Side-chain replacements in a minibinder against a bacterial protein

The target was the Pseudomonadota protein annotated as RNA signal recognition particle 4.5S RNA.

Target sequence: MSYVWGFLVAVPEENKAAYIESAGKSWPLFRDYGATAHWECWEEDVPEGEVTSFPMAVKREPGEKVVFSWVVFPDKATATRCHESFGNDRRWDDLSMPFDGKRMVYGYFDQVFAQTA

Starting binder sequence: MSYTAEELIEIFEEFVKNYDASDLLDNSEFLLLRFYFVQLLNDEEATPEEKERVRKALERYQEFRERLRRRR

The predicted pose of the binder on its target:
Amino acid sequence: MSYVWGFLVAVPEENKAAYIESAGKSWPLFRDYGATAHWECWEEDVPEGEVTSFPMAVKREPGEKVVFSWVVFPDKATATRCHESFGNDRRWDDLSMPFDGKRMVYGYFDQVFAQTA
Amino acid sequence: MSYTAEELIEIFEEFVKNYDASDLLDNSEFLLLRFYFVQLLNDEEATPEEKERVRKALERYQEFRERLRRRR
């Protein structure tokens, strides 16, 4: 069963290129720790919502876009080793976070269904 | 950039005071603190005094992380 680290961030539109560059720098590190996929999805047509929404979840501000992202691991043990490396592998130090980290939403998920074409 | 040096140090110290050591090994907020410390060290608007405080806090964070890992 795959195991997923998912996250949402609100990124200032002017920081889109920096965000993509940081994501690109992060992939070799995730892959070295056993990640099998990494997706970063930039807001295109996201409802504002009334009760809840992606914009509400990250407290999106004017000039920002929601980014919906995840990293896939083959199992929890692999993901755990990767996340523990955040505290001691200095290669993570080269990554920028061109967004407000206080508003980042994240969590870990069991992949309970997957189909690909 | 949203966190100040003072905020990050307070967050780190609250984790150390309020959490069992075994709970911190798997705590994502605690593990992610390193990114925030490093981000502030690279912030061109941070003063040298702020960077020195953060650098010292990052050293304490790394030492504390190593102790937790060795006791596992």
């Amino acid at each position: 069963m795959s195991y997923v680290w998912g996250f949402l961030v609100a990124v200032p539109e002017e920081n889109k290129a920096a965000y993509i560059e940081s994501a690109g720098k992060s992939w070799p590190l995730f892959r070295d720790y056993g990640a099998t996929a990494h997706w970063e999805c930039w807001e295109e047509d996201v409802p504002e919502g009334e009760v809840t929404s992606f914009p509400m979840a990250v407290k999106r501000e004017p000039g920002e876009k929601v980014v919906f992202s995840w990293v896939v691991f083959p199992d929890k043990a692999t993901a755990t080793r990767c996340h523990e490396s955040f505290g001691n592998d200095r290669r993570w130090d080269d990554l920028s976070m061109p967004f407000d980290g206080k508003r980042m939403v994240y969590g870990y998920f069991d992949q309970v269904f997957a189909q690909t074409a | 950039m949203s966190y100040t040096a003072e905020e990050l140090i307070e967050i780190f110290e609250e984790f150390v005071k309020n959490y069992d050591a075994s709970d911190l090994l798997d705590n994502s907020e605690f593990l992610l603190l390193r990114f925030y410390f490093v981000q502030l060290l690279n912030d061109e608007e941070a003063t040298p005094e702020e960077k020195e405080r953060v650098r010292k806090a990052l050293e304490r964070y790394q030492e504390f992380r190593e102790r937790l890992r060795r006791r596992r």

All structures and binding outcomes described here were computed predictions, and none was measured in an assay.

Candidate 1 changed binder methionine 1 to serine, which left the predicted interaction with the target essentially alone. The starting design had no reliable placement on the target, and the new serine, at the tip of the chain, made no lasting contact. The starting design remained the reference, the best design so far.

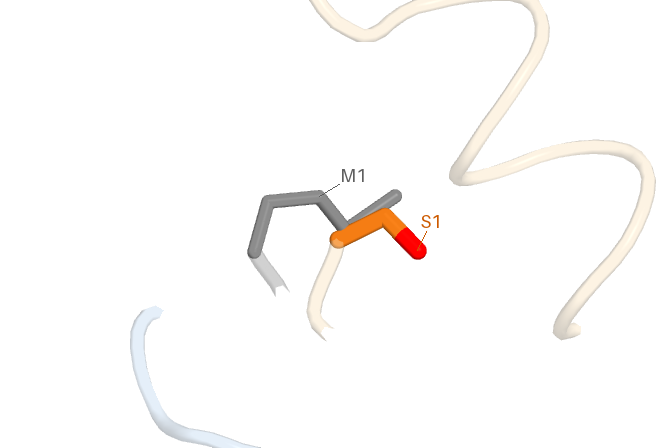
Methionine 1 to serine, with no target residue near enough to draw; close-ups show old side chains in gray, new ones in orange and target residues in blue. In every panel, a dashed line is a polar contact in that particular model; the text follows the consensus of the predictions, so the two can differ.

Candidate 2 changed serine 2 to arginine, tyrosine 3 to leucine and tyrosine 61 to leucine. The modelled interface was plausibly less stable afterward. Neither this candidate nor the reference could be placed with confidence, so contacts offered no explanation. The replacements were dropped.

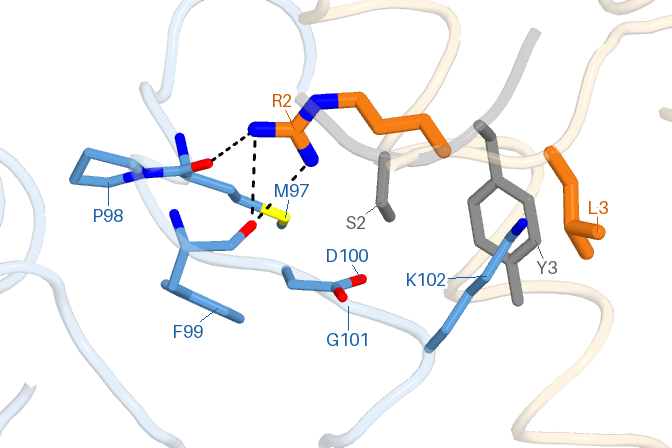
Serine 2 to arginine and tyrosine 3 to leucine, with target residues Met97 through Lys102.

Candidate 3 changed leucine 25 to aspartate and asparagine 42 to lysine, which together helped predicted binding. The binder now took up a definite position. Lys42, on its second helix, hydrogen-bonded to the backbone of target Asp93 and Leu95, whereas Asp25, in a loop, only grazed target Glu84. Lysine's long, positively charged side chain suits exposed backbone carbonyls and may have provided an anchor, although neither replacement was tested alone. This candidate became the reference.

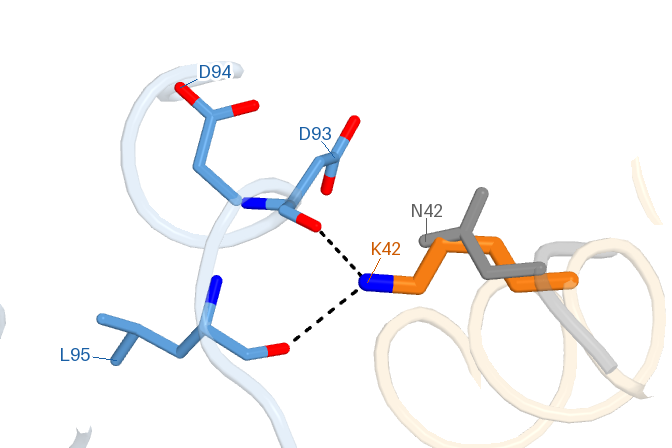
Asparagine 42 to lysine, with target Asp93, Asp94 and Leu95.

Candidate 4, with serine 28 to leucine and arginine 72 to lysine, looked like neither a better nor a worse binder than the reference in the prediction. Ser28 had rested against target Tyr106 and hydrogen-bonded to Tyr108. Leucine gave up that bond but packed against target Trp5, His83 and Tyr106. At the binder's end, the salt bridge from Arg72 to target Glu84 disappeared. Added packing may have offset the lost polar contacts, and the reference was unchanged.

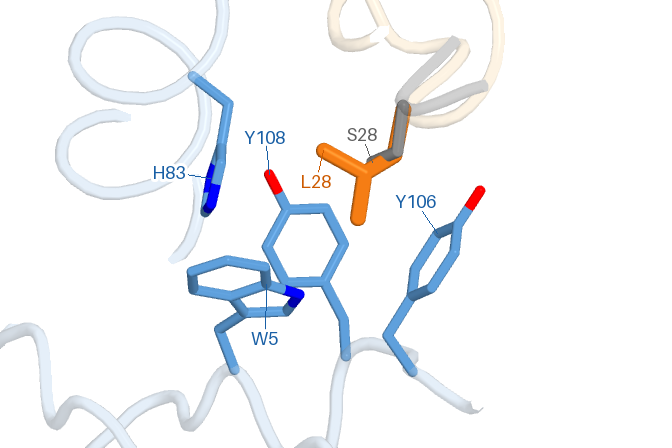
Serine 28 to leucine, with target Trp5, His83, Tyr106 and Tyr108.

Under candidate 5's replacement, aspartate 26 to glutamate, the interface was expected to be neither stronger nor weaker. Asp26, in a binder loop, had lain close to the like charge of target Glu84. Glutamate merely brushed that residue, and binder Gln39 gained contact with target Ser96. The longer side chain kept the negative charge, which perhaps explained why so little changed. It was not adopted.

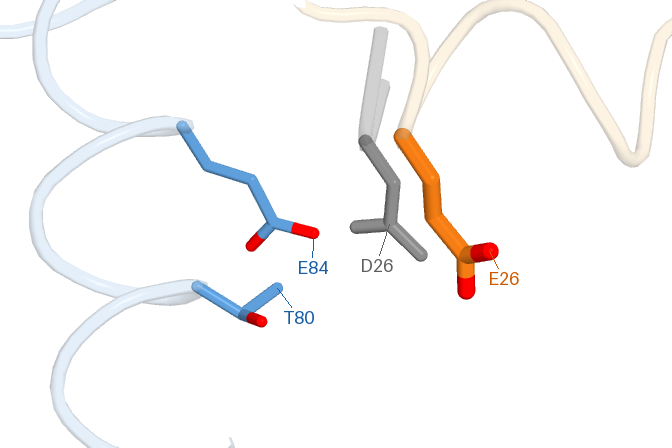
Aspartate 26 to glutamate, with target Thr80 and Glu84.

Candidate 6 combined glutamate 29 to lysine with arginine 65 to alanine, and the predicted interaction weakened. Glu29 had made only glancing contact with target Tyr106, while Arg65, on the third helix, had hydrogen-bonded to the backbone of target Glu84 and lain against Gly87. The binder no longer had a dependable placement. Either the charge reversal or the shortened side chain could have been responsible, and both were discarded.

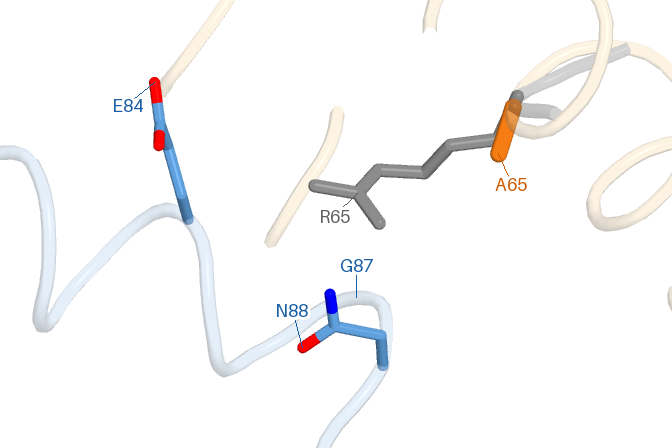
Arginine 65 to alanine, laid onto the earlier pose, with target Glu84, Gly87 and Asn88.

After aspartate 26 to tyrosine, arginine 34 to proline and arginine 72 to lysine in candidate 7, the modelled interface was plausibly more stable. Arg34 had contacted target Gly87 and formed a salt bridge with Asp93, but had also sat near the positive Arg90. Proline, compact and uncharged, fitted against target Phe86 and Gly87. Tyr26 removed the negative charge near target Glu84 without making a steady contact, and Lys72 again lost the salt bridge.

Elsewhere, binder Leu32 reached target Trp5, Tyr36 reached Gly101, and Gln62 hydrogen-bonded to the Gly87 backbone, while binder Ser2 and Arg65 stopped packing against target Asp100 and Gly87, respectively. Relief of like-charge repulsion and a closer fit may have outweighed the lost salt bridges, but no single replacement could be credited. All three entered the reference.

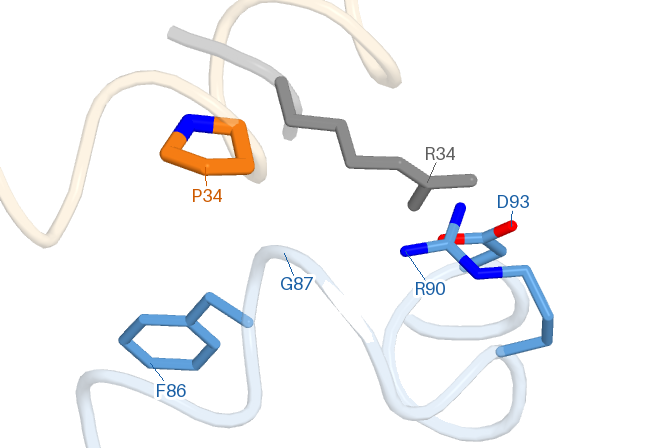
Arginine 34 to proline, with target Phe86, Gly87, Arg90 and Asp93.

Candidate 8 changed leucine 32 to serine and arginine 65 to glycine, a pair that helped computed binding. Leu32 had packed against target Trp5, Phe86 and Tyr106, whereas serine hydrogen-bonded to His83. Gly65 gave up the arginine's contact with target Glu84. A small polar residue may have let the second helix settle more comfortably, although the two effects were not separated. Both replacements were carried forward.

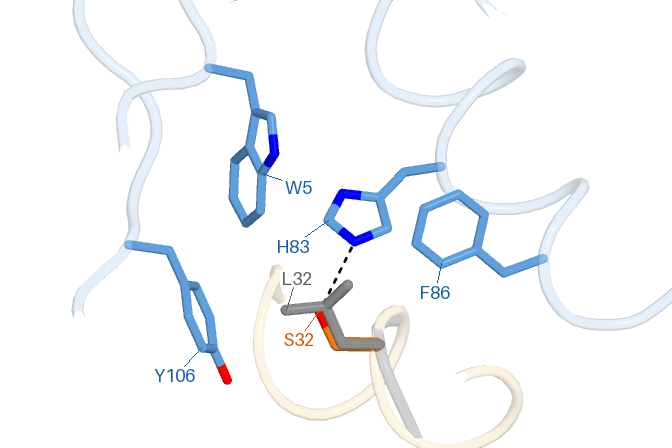
Leucine 32 to serine, with target Trp5, His83, Phe86 and Tyr106.

Candidate 9, with serine 2 to arginine and phenylalanine 35 to tryptophan, looked like a much worse binder than the reference in the model. Ser2 had hydrogen-bonded to target Asp100 and packed against Lys102, but arginine only skimmed them. Phe35 had nestled among target Phe86, Leu95 and Met97, and tryptophan lost contact with Phe86. The larger ring may have fitted this hydrophobic patch poorly, though the lost hydrogen bond could also have mattered. Neither replacement was kept.

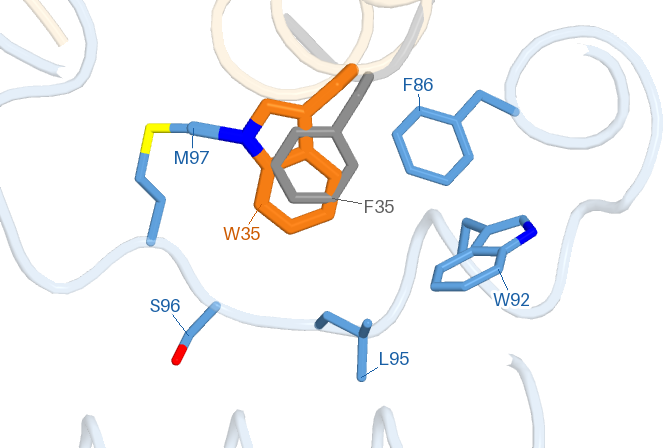
Phenylalanine 35 to tryptophan, with target Phe86, Trp92, Leu95, Ser96 and Met97.

Under candidate 10's replacement, phenylalanine 35 to leucine, the predicted interface became far weaker. The binder, whose phenyl ring had lain against target Phe86, Leu95 and Met97, lost its defined position. Leucine is hydrophobic too, but smaller and not flat, so the patch appeared to need phenylalanine's size and shape. Phe35 was retained.

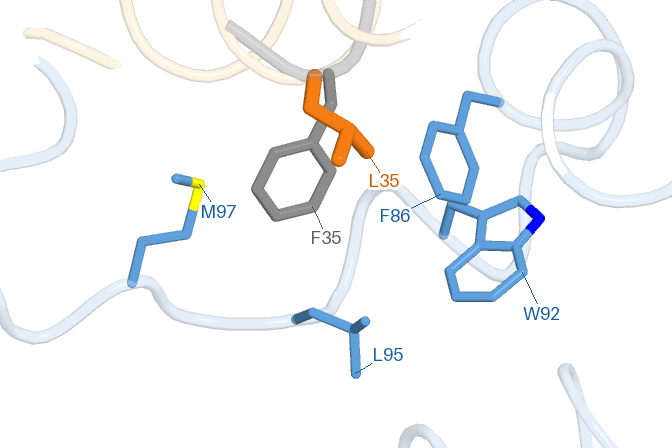
Phenylalanine 35 to leucine, with target Phe86, Trp92, Leu95 and Met97.

Candidate 11 changed tyrosine 26 to arginine, which weakened the computed interaction. Tyr26 had at most grazed target Glu84, and arginine formed no lasting contact despite its complementary charge. Binder Gln39 gained a hydrogen bond to the backbone of target Met97, while Ser28 lost its packing against target Tyr106. These small shifts did not clearly explain the result. Tyrosine stayed.

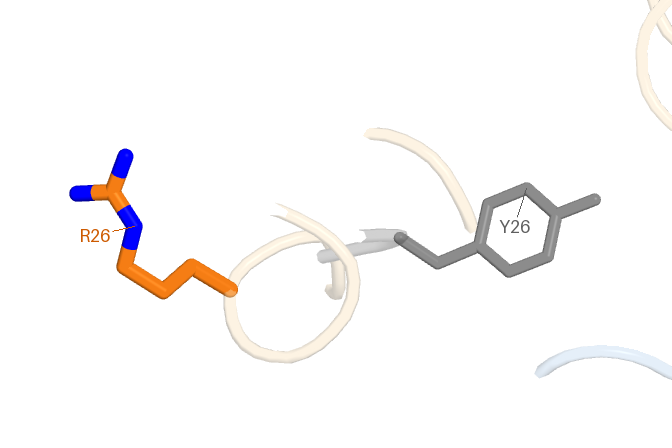
Tyrosine 26 to arginine, with the old binder laid onto the new pose and no target residue near enough to draw.

After tyrosine 3 to phenylalanine and lysine 42 to methionine in candidate 12, the modelled interface was plausibly much less stable. Tyr3 had packed against target Lys102, and Lys42 had bonded to the backbone of target Asp93 and Leu95. No trustworthy placement remained. Methionine approaches lysine in length but cannot donate those hydrogen bonds, a likely cause, although the missing tyrosine hydroxyl may have contributed. The pair was rejected.

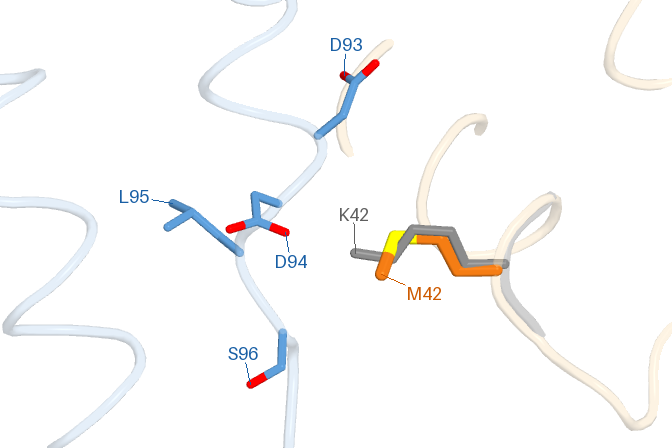
Lysine 42 to methionine, laid onto the earlier pose, with target Asp93, Asp94, Leu95 and Ser96.

Candidate 13 changed serine 2 to leucine and proline 34 to tyrosine, which greatly hurt predicted binding and left the binder's position uncertain. Leucine could not reproduce the serine hydroxyl's bond to target Asp100, and tyrosine was perhaps too bulky for the place proline had occupied against target Phe86 and Gly87. The reference stood.

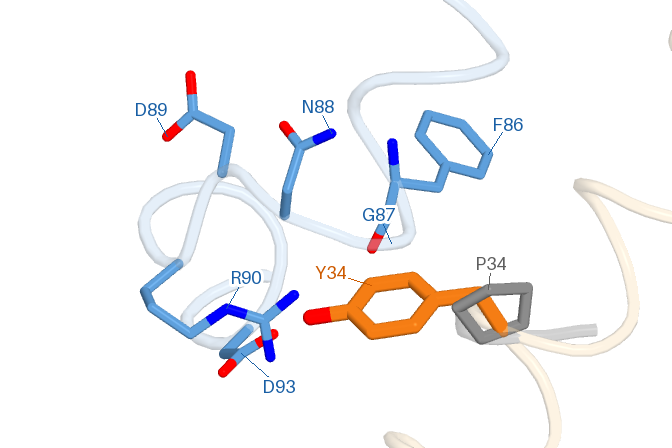
Proline 34 to tyrosine, laid onto the earlier pose, with target Phe86 through Arg90 and Asp93.

Candidate 14, with serine 28 to methionine, glutamate 29 to isoleucine and leucine 31 to glutamate, looked like a far worse binder in the prediction. Ser28 had packed against target Trp5, Tyr106 and Tyr108, Glu29 had brushed Tyr106, and Leu31 had rested on His83 and Glu84. The candidate could not be reliably positioned. Placing a negative charge beside target Glu84 was a plausible cause, particularly as the earlier Leu28 candidate had tolerated extra bulk, but it was not isolated. None of the three was kept.

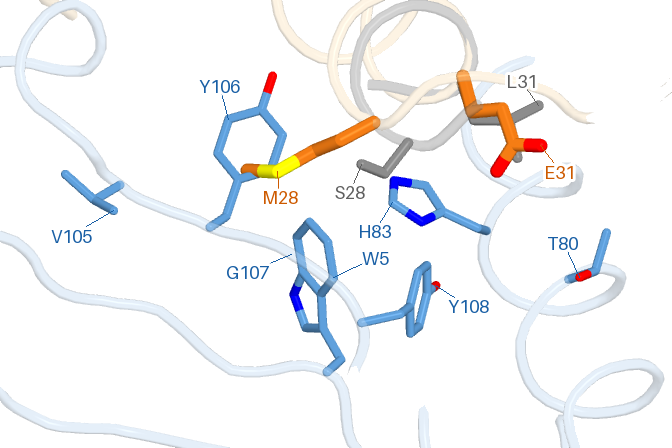
Serine 28 to methionine and leucine 31 to glutamate, laid onto the earlier pose, with target residues including Trp5, His83, Tyr106 and Tyr108.

Under candidate 15's replacement, glycine 65 to phenylalanine, the predicted interface became stronger. Glycine had made no steady contact, whereas the ring packed against target Glu84. Arginine had once done so too, so contact alone might not have been the whole explanation. Phenylalanine supplied it without a charge and probably supported the third helix better than flexible glycine. This candidate became the reference.

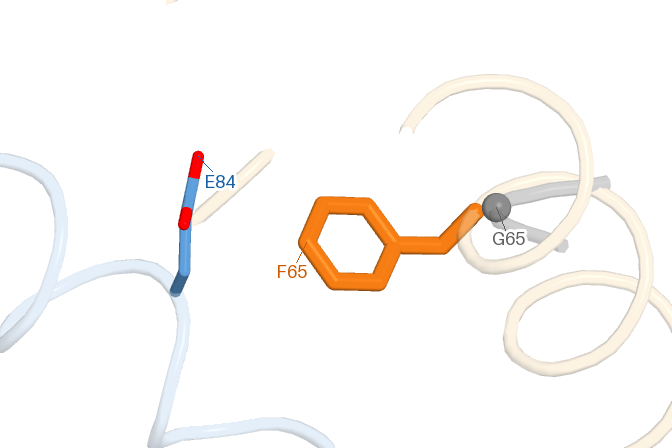
Glycine 65 to phenylalanine, with target Glu84.

Candidate 16 combined tyrosine 36 to phenylalanine with glutamine 39 to asparagine, and the computed interaction weakened sharply. Phe36 still packed against target Met97 and Gly101 but, lacking a hydroxyl, lost the hydrogen bond to the Gly101 backbone. The shorter Asn39 still touched target Met97 but no longer bonded to the Leu95 backbone. Binder Ser2 also lost its bond to target Asp100. Since packing survived at both replaced positions, the lost hydrogen bonds probably accounted for the decline. The replacements were dropped.

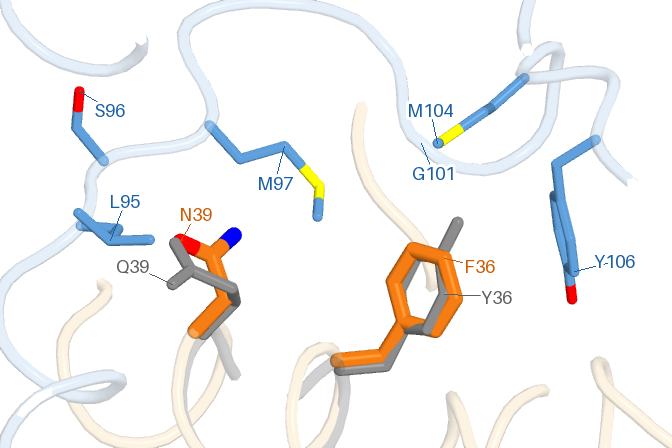
Tyrosine 36 to phenylalanine and glutamine 39 to asparagine, with target residues including Leu95, Met97 and Gly101.

Candidate 15 was therefore the best design overall, with a confidently modelled interface and far better predicted binding than the start. It carried Asp25, Tyr26, Ser32, Pro34, Lys42, Phe65 and Lys72.

Final binder sequence: MSYTAEELIEIFEEFVKNYDASDLDYNSEFLSLPFYFVQLLKDEEATPEEKERVRKALERYQEFFERLRRRK

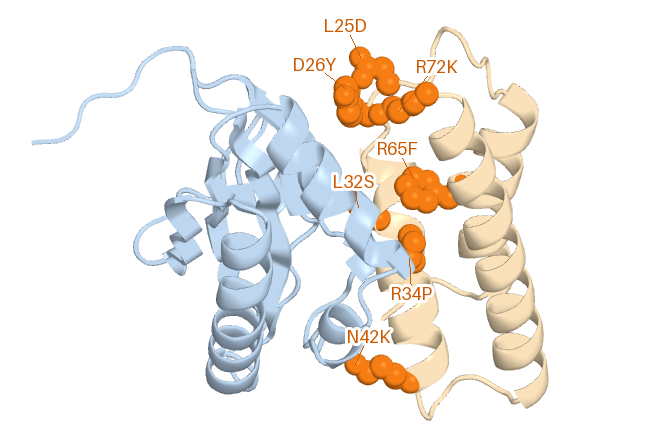
The final complex, with the target pale blue, the binder pale orange and side chains that differ from the start as orange spheres.

The predictions favored a binder whose second helix carried most of the interface, with phenylalanine at position 35 against target Phe86, Leu95 and Met97. Around it, they favored side chains able to hydrogen-bond to the target's backbone: Tyr36 to Gly101, Gln39 to Leu95, Lys42 to Asp93 and Leu95, and Gln62 to Gly87. Compact residues suited positions 32 and 34, with serine bonding to target His83 and proline lying against Phe86 and Gly87. Uncharged packing from binder Leu31 and Phe65 met target Glu84, while Ser28 rested on target Trp5, Tyr106 and Tyr108, and Val38 on Asp93. Near the binder's amino terminus, Ser2 bonded to target Asp100, Tyr3 packed against Lys102, and Glu7 formed a salt bridge with that lysine.

The predictions disfavored leucine at position 35 and arginine at position 26. On the less certain evidence of combined replacements, they also argued against larger residues at positions 2, 34 and 35, a negative charge at position 31, and removing or shortening the hydrogen-bonding groups at positions 36, 39 and 42.